Side-chain swaps in an antibody against a plasmid stabilization protein

The starting design is an antibody Fv that sits against a mostly helical face of a plasmid stabilization protein from Hyphomicrobiales. All structures and binding outcomes here are computed predictions, with no experimental measurements behind them. Residues are numbered sequentially along each chain, without an antibody numbering scheme.

Target: MTKAIVYSSRAREDVLDIWYWIAKNSGLSTADKIIEQIENRISRLADHPEMGPARPDIAETARMLVVERWLVLYATDGDAVRVVRVVDGVVDLRRVGWDV

Starting design: VH: EVQLVESGGGLVQPGGSLRLSCAASGFTISSYPMNWVRQAPGKGLEWVGEIRRYNDIPTTHYAESVKGRFTISRDDSKNSLYLQMNSLKTEDTAVYYCARVPRGAGDSDDPDAYKAPWGQGTTVTVSS VL: DIVMTQTPLSLSVTPGQPASISCKSSQSLGLLGIMNIVNWVLQKPGQSPQRLIYEASIRDSGVPDRFSGSGSGTDFTLKISRVEAEDVGVYYCMQVLLDLTFGQGTKLEIK

Backbone model:
């Protein structure tokens, strides 16, 4: 029942932006550790794809996983978990794009 | 076809100011991180600074050699990037390029999102 | 700061022979265990820089297959299997993870 984890291009850009912001404000070591923490939590979705609550207010198939201050927006699809966005928790989710 | 065209270079005395422009076509400049890179005569490439967004908030970062003297901005109505250079020094003499430099991402990306145009450059000479 | 160190700084190559350029970074450039945020750029004489390789190993559109990139983590290599006259110029590795930094450049000349 293990699903593959797939990042959309927008989600990859989101992660790079998060890493960059943390590196600038808190240093390279801290940025690496936080991204590793985010990646480790996302990897758990491979075995537990419904771990994040459903978020039909964002999109019909959307689910959300909270990792510290970041929100992982994802969907499951056949053999994969698709990570669609990774955003700062202070962002208004009504304005977050899904079809990236 | 994405393109960048720099302008505004010239000869200026030390302590002077100059404003470079970079016109973008084929893409919306505010949707991507944008960079200024320079190359002194006979030397390698040196990053000058960037403008990007984090959580929709525009942010700028600069190389230490220019911090406090140079300012990057953009004008969405003209789809243009700018570099305001103040308190110029002789070591600022260089060809200045604007560039979109994608960080690389996934294997399923929009091909235009990964294009990495560089302009042809504009020359700044700081000399007495 | 992420420092990129290129070797050699100069190459003189007989046409048709291979060339190899090494680039080492002061820290790992991998992210999510799969993204090596390194580009290779060529600046031909009198021209602006142009990207050849992104993500360490992926050729840009229109780049001949005699160019190949490899490596991960801190060690990256650009190879040209058979050097041609049009390959003359200065090759830069660059990291694009934090505050773009460039190697010193490798000048490729034809013997």
């Amino acid at each position: 029942m293990t699903k593959a984890i797939v990042y959309s291009s927008r989600a990859r850009e989101d992660v790079l932006d998060i890493w960059y912001w943390i590196a600038k404000n808190s240093g390279l070591s801290t940025a690496d550790k936080i991204i590793e923490q985010i990646e480790n939590r996302i990897s758990r979705l491979a075995d537990h794809p419904e771990m994040g609550p459903a978020r039909p207010d964002i999109a019909e198939t959307a689910r959300m996983l909270v990792v510290e201050r970041w929100l992982v927006l994802y969907a499951t699809d056949g053999d994969a978990v698709r990570v669609v966005r990774v955003v700062d928790g202070v962002v208004d989710l009504r304005r977050v794009g899904w079809d990236v | 076809e994405v393109q960048l065209v720099e302008s505004g270079g010239g000869l200026v005395q030390p302590g002077g100011s100059l404003r470079l422009s970079c016109a973008a076509s084929g893409f919306t400049i505010s949707s991507y991180p944008m960079n200024w890179v320079r190359q002194a005569p006979g030397k390698g490439l040196e990053w000058v600074g960037e403008i990007r967004r984090y959580n929709d908030i525009p942010t700028t970062h600069y190389a230490e050699s220019v911090k406090g003297r140079f300012t990057i901005s953009r004008d969405d109505s003209k789809n243009s990037l700018y570099l305001q250079m103040n308190s110029l020094k002789t070591e600022d003499t260089a060809v200045y390029y604007c560039a979109r430099v994608p960080r690389g991402a996934g294997d399923s990306d929009d091909p235009d999102a990964y294009k990495a145009p560089w302009g042809q450059g504009t020359t700044v000479t700081v000399s007495s | 700061d992420i420092v990129m160190t290129q070797t050699p700084l100069s190459l003189s190559v007989t046409p048709g022979q291979p060339a190899s350029i090494s680039c080492k970074s002061s820290q790992s450039l991998g992210l999510l265990g799969i993204m090596n945020i390194v580009n290779w750029v060529l600046q031909k004489p009198g021209q602006s820089p142009q990207r050849l390789i992104y993500e360490a190993s992926i050729r840009d559109s229109g780049v001949p297959d005699r160019f190949s990139g490899s490596g991960s983590g801190t060690d990256f290599t650009l190879k040209i299997s058979r050097v041609e006259a049009e390959d003359v110029g200065v090759y830069y590795c660059m990291q694009v993870l934090l505050d773009l930094t460039f190697g010193q450049g490798t000048k490729l000349e034809i013997k």

The interface centers on target L16, W19 and Y20. Light-chain L31, M35, I37, L97 and L98 cover this hydrophobic patch, while heavy-chain E50 and H61 and light-chain D99 hydrogen-bond to Y20. Salt bridges join heavy-chain R52 to target D17 and light-chain D99 to target K24. Each trial alters the best design so far and is compared with it.

Trial 1. Calculations indicate that heavy-chain E50Y with light-chain D99I disfavors complex formation. Both original carboxylates hydrogen-bond to target Y20, and D99 also pairs with target K24. A bulky ring and a nonpolar side chain may suit these polar partners poorly, but the variant cannot be placed reliably, so its contacts are unknown. Neither swap is kept.

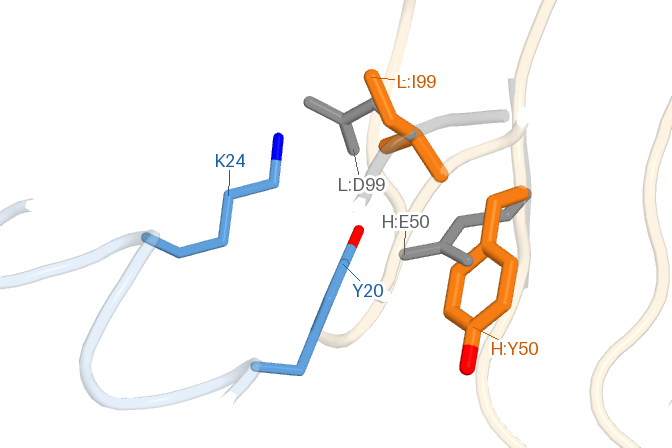
Light-chain D99I and heavy-chain E50Y are laid onto the earlier pose, with old side chains gray, new ones orange, and target Y20 and K24 blue. Each close-up shows one of several predicted models, with close polar atoms joined by dashes; the text counts only contacts that most of the models share.

Trial 2. With heavy-chain R53P and light-chain D99G, the antibody is expected to bind about as avidly as the starting design. Heavy-chain position 53 has no steady target contact in either form. Glycine gives up the salt bridge to target K24 but hydrogen-bonds to target Y20 through its backbone, which may soften the loss. Heavy-chain H61 also loses its bond to Y20. The starting design stays.

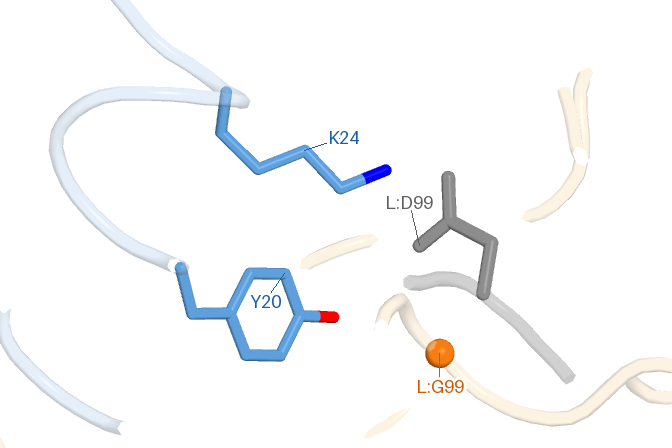
Light-chain D99G is shown with target Y20 and K24.

Trial 3. The variant with heavy-chain D109T and light-chain D99I shows essentially unchanged predicted binding. Heavy-chain position 109 makes no lasting contact before or after. The isoleucine only grazes target Y20, without the aspartate's hydrogen bond or salt bridge. That this is tolerated suggests heavy-chain E50Y is the main liability in trial 1. Neither swap is carried forward.

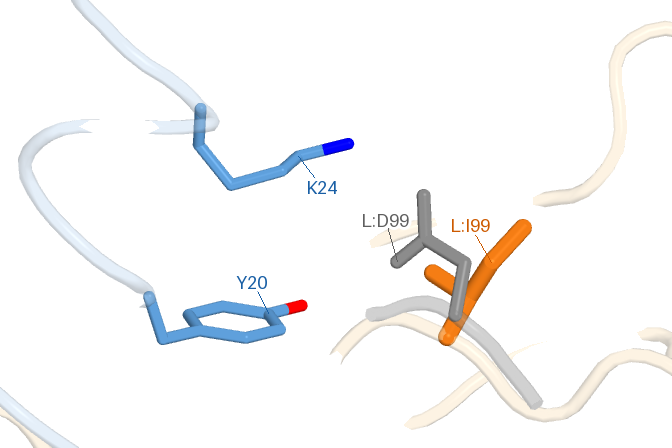
Light-chain D99I appears beside target Y20 and K24.

Trial 4. Carrying heavy-chain G106S, the antibody is about unchanged in modelled binding. The glycine, in CDR-H3, has no steady partner, whereas serine hydrogen-bonds to target S9. Elsewhere, light-chain Q27 loses its packing against target L28. The gain and loss may cancel, or the new bond may merely replace one to water. The swap is set aside.

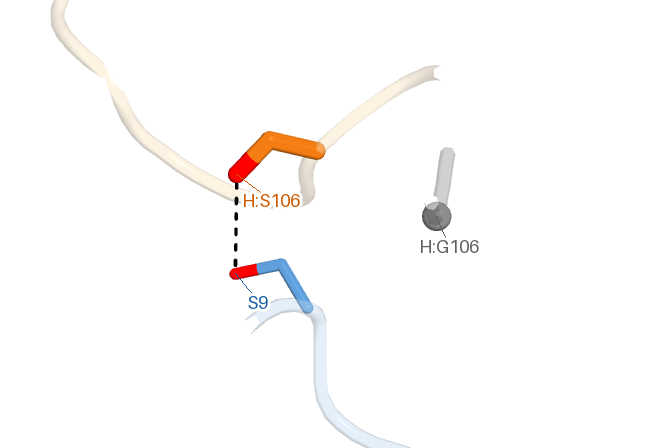
Heavy-chain G106S is shown with target S9, the old antibody laid onto the new pose.

Trial 5. Calculations indicate that heavy-chain Y54F is roughly neutral toward complex formation. At this CDR-H2 position, both rings rest against target D17 and W21. Since phenylalanine is tyrosine without the hydroxyl, that group appears to contribute little. Tyrosine stays.

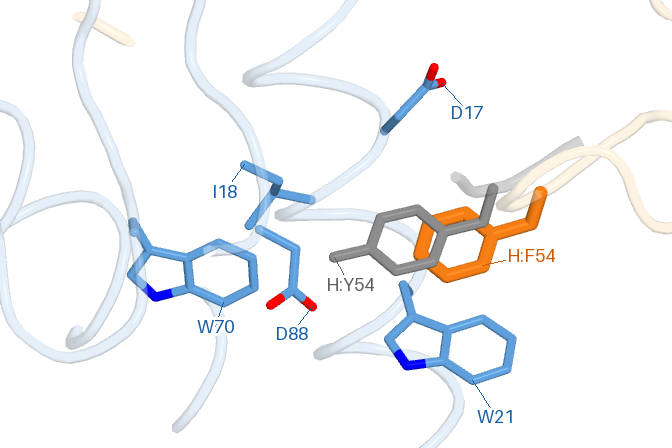
Heavy-chain Y54F is drawn among target D17, I18, W21, W70 and D88.

Trial 6. With heavy-chain E50Y and Y54I, the antibody is expected to bind less avidly than the starting design. The swaps remove the carboxylate that bonds to target Y20 and the ring that lies against target D17 and W21. No dependable pose emerges to show what replaces them. E50Y is shared with trial 1, which strengthens the suspicion against it, although Y54I may contribute. Both are dropped.

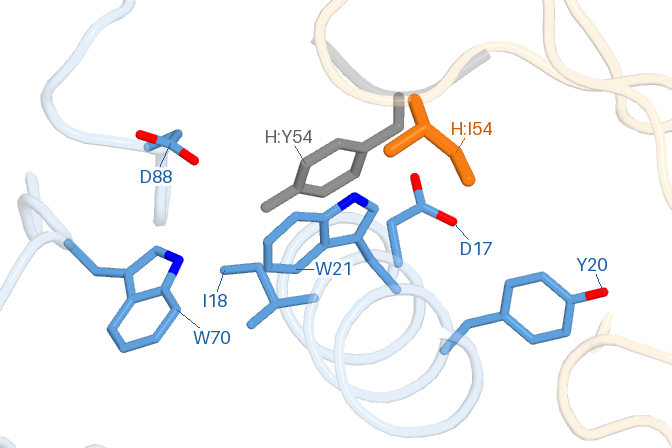
Heavy-chain Y54I is laid onto the earlier pose near target D17, Y20 and W21.

Trial 7. The variant with heavy-chain N55T and light-chain L32V shows greatly reduced predicted binding. Originally, the asparagine touches target V91 and the CDR-L1 leucine nestles against target Y7, V15 and E39. The shorter valine may fail to fill that space, and the branched threonine may fit CDR-H2 poorly. The variant's placement is uncertain, however, and the two effects cannot be separated. The starting design remains the best design so far.

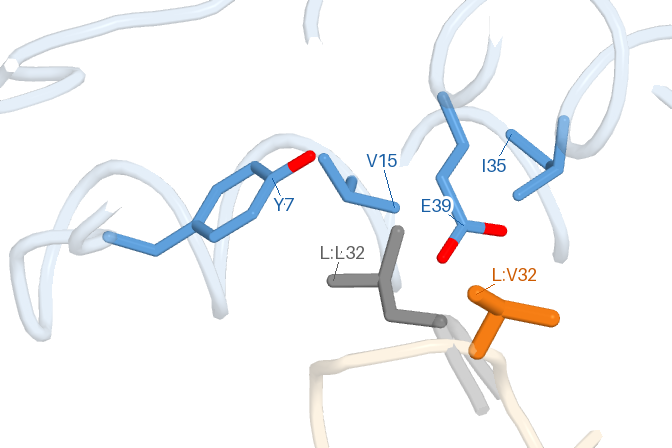
Light-chain L32V is laid onto the earlier pose beside target Y7, V15, I35 and E39.

Trial 8. Carrying light-chain L98Y, the antibody is improved in predicted binding. The CDR-L3 leucine lies against target W19, Y20 and K24. Tyrosine keeps those contacts and extends to target A23 and L28, while light-chain L31 gains contact with target V15. The broad aromatic ring probably covers this largely nonpolar surface more fully. This variant becomes the best design so far.

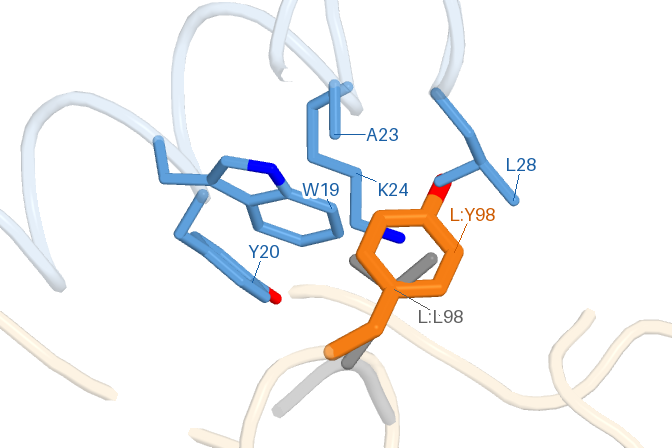
Light-chain L98Y is shown with target W19, Y20, A23, K24 and L28.

Trial 9. Calculations indicate that heavy-chain G104V with G106S favors complex formation. Valine packs against target E13, which glycine only brushes, while heavy-chain position 106 stays in marginal contact with target S9. Heavy-chain A105 and D107 gain backbone hydrogen bonds to target R12 and S9, respectively, though heavy-chain R103 loses a bond to the backbone of target L16. Replacing flexible glycines may settle CDR-H3 against the helix. Trial 4 hints that valine matters more, but it is not tested alone. Both swaps are kept.

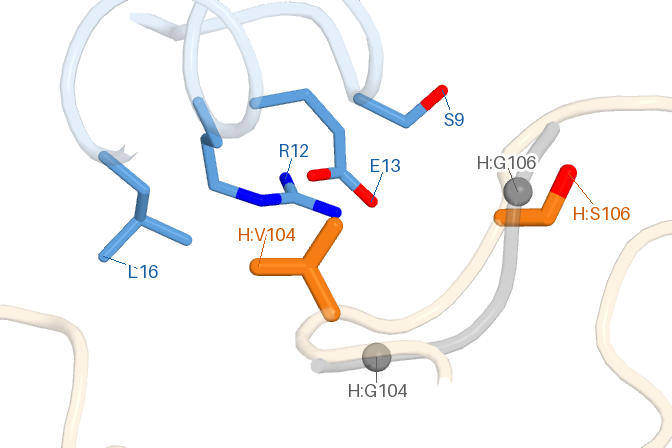
Heavy-chain G104V and G106S appear with target S9, R12, E13 and L16.

Trial 10. With heavy-chain Y114N and light-chain V38L, the antibody is expected to bind more avidly than the best design so far. Neither position has a steady target contact before or after. Heavy-chain R103 even loses a salt bridge to target E13, and light-chain L31 its contact with target L16. The contacts do not explain the gain, though an indirect effect on loop shape is possible. Both swaps are carried forward.

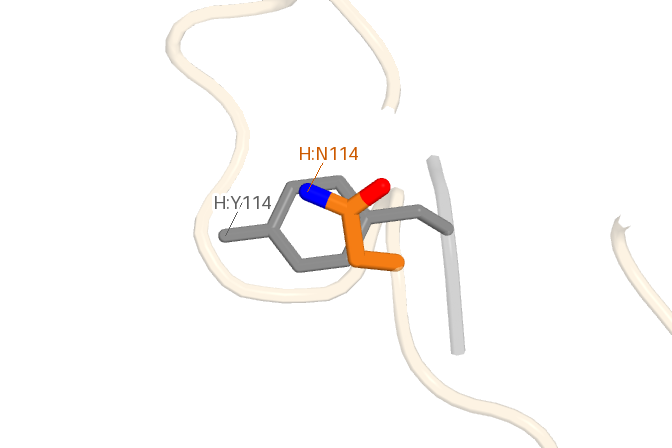
Heavy-chain Y114N is shown with no target residue close enough to draw.

Trial 11. The variant with light-chain Q27H and G30L shows improved predicted binding. Histidine, like glutamine, lies against target L28 and hydrogen-bonds to target D32, and light-chain position 30 has no steady partner in either form. Neighboring L31 regains its contact with target L16, so the pair may help to position CDR-L1. Both swaps join the best design so far.

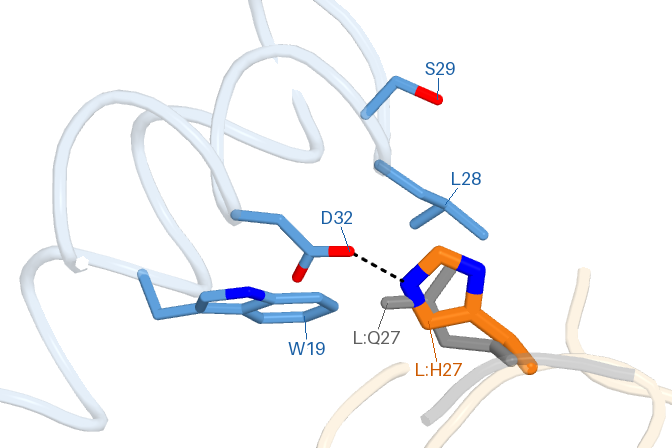
Light-chain Q27H is drawn with target W19, L28, S29 and D32.

Trial 12. Carrying heavy-chain S106T, the antibody is about unchanged in computed binding. Serine and threonine both just skim target S9, so the added methyl group seems to find little to pack against. Serine stays.

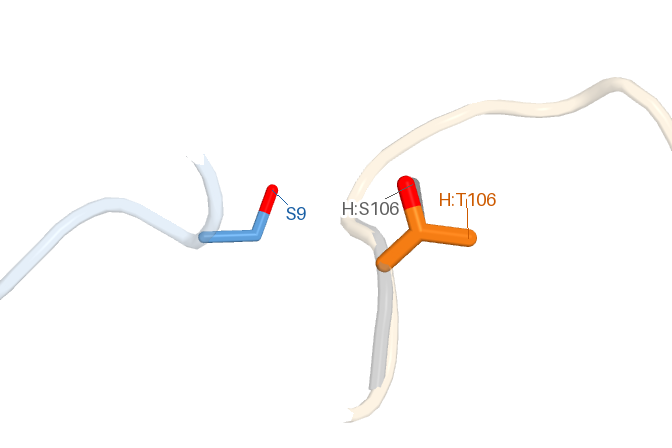
Heavy-chain S106T appears beside target S9.

Trial 13. Calculations indicate that heavy-chain R103L with light-chain D99H is roughly neutral toward complex formation. Leucine keeps arginine's contact with target L16 and adds target E13, but forfeits a salt bridge to target D17. Histidine only grazes target Y20 and K24, losing the aspartate's bonds. Elsewhere, heavy-chain E50 and V104 and light-chain L31 gain packing, while light-chain M35 loses contact with target L16. Added packing may offset the lost charge pairs. Neither swap is kept.

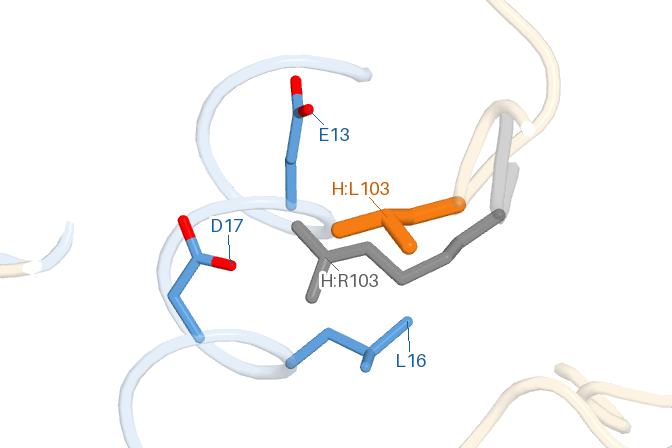
Heavy-chain R103L is shown with target E13, L16 and D17.

Trial 14. With heavy-chain A105T and light-chain H27W, the antibody is expected to bind about as avidly as the best design so far. Tryptophan keeps the hydrogen bond to target D32 and widens the packing from target L28 to S29 and D32. Threonine lacks alanine's backbone bond to target R12 and scarcely reaches target S9. The effects may cancel, or both may be small. The pair is set aside.

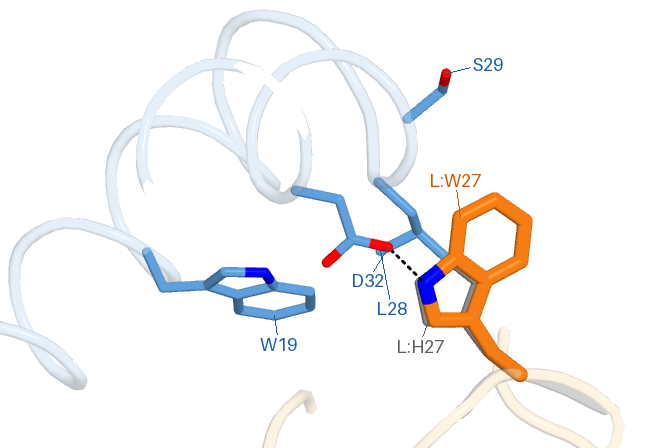
Light-chain H27W is drawn with target W19, L28, S29 and D32.

Trial 15. The light-chain I34T variant shows essentially unchanged predicted binding. Isoleucine only brushes target Y7 and R12, and threonine makes no steady contact. Light-chain L31 also slips from target L16, so that contact alone is unlikely to explain trial 11. Light-chain position 34 appears peripheral, and isoleucine stays.

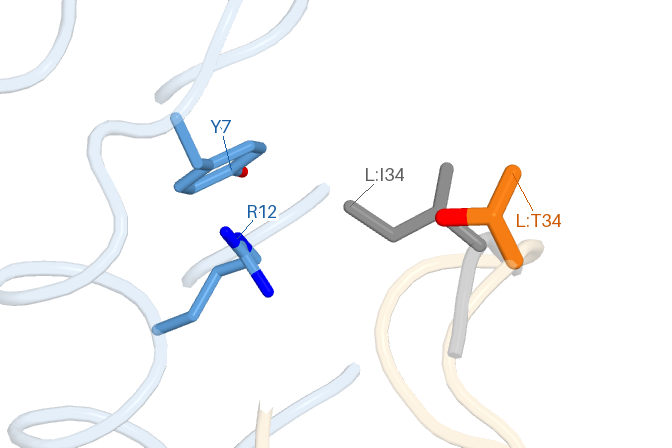
Light-chain I34T appears with target Y7 and R12.

The best design overall is that of trial 11, which ranks far above the start in predicted binding and has a confidently modelled interface. It carries heavy-chain G104V, G106S and Y114N, and light-chain Q27H, G30L, V38L and L98Y.

Final design: VH: EVQLVESGGGLVQPGGSLRLSCAASGFTISSYPMNWVRQAPGKGLEWVGEIRRYNDIPTTHYAESVKGRFTISRDDSKNSLYLQMNSLKTEDTAVYYCARVPRVASDSDDPDANKAPWGQGTTVTVSS VL: DIVMTQTPLSLSVTPGQPASISCKSSHSLLLLGIMNILNWVLQKPGQSPQRLIYEASIRDSGVPDRFSGSGSGTDFTLKISRVEAEDVGVYYCMQVLYDLTFGQGTKLEIK

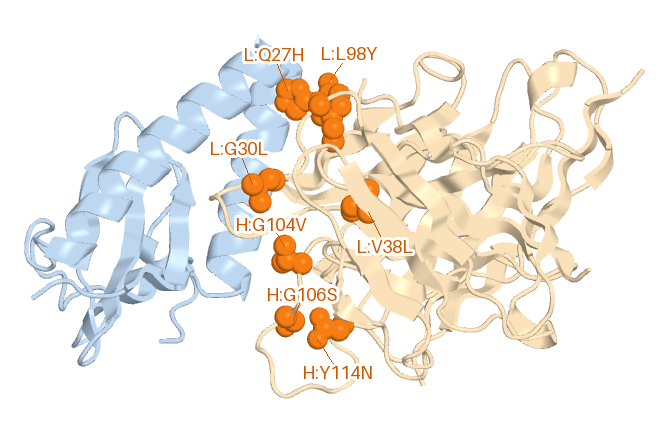
The whole final complex is shown with the target pale blue, the antibody pale orange, and side chains that differ from the start as orange spheres.

The predictions favor a broad hydrophobic cover over target L16, W19 and Y20. Light-chain L31, M35, I37 and L97 supply nonpolar side chains, and tyrosine at light-chain position 98, the only swap to help on its own, extends the cover to target A23 and L28. At heavy-chain position 54, either tyrosine or phenylalanine serves against target W21.

Around this core, the favored design pairs heavy-chain E50 with target Y20, heavy-chain R52 with target D17, heavy-chain D107 with target S9 and R82, and light-chain E55 with target R12. Valine and serine together are preferred to glycines at heavy-chain positions 104 and 106. Heavy-chain N114 with light-chain L38, and light-chain H27 with L30, are also favored as pairs, perhaps through loop shape.

The predictions argue against heavy-chain E50Y in either combination tried, and most strongly against heavy-chain N55T with light-chain L32V, so glutamate, asparagine and leucine are the safer choices there. By contrast, they tolerate the loss of salt bridges at light-chain position 99 and heavy-chain position 103, and show no net reward for the larger side chains tried in place of light-chain H27 and heavy-chain A105 and S106.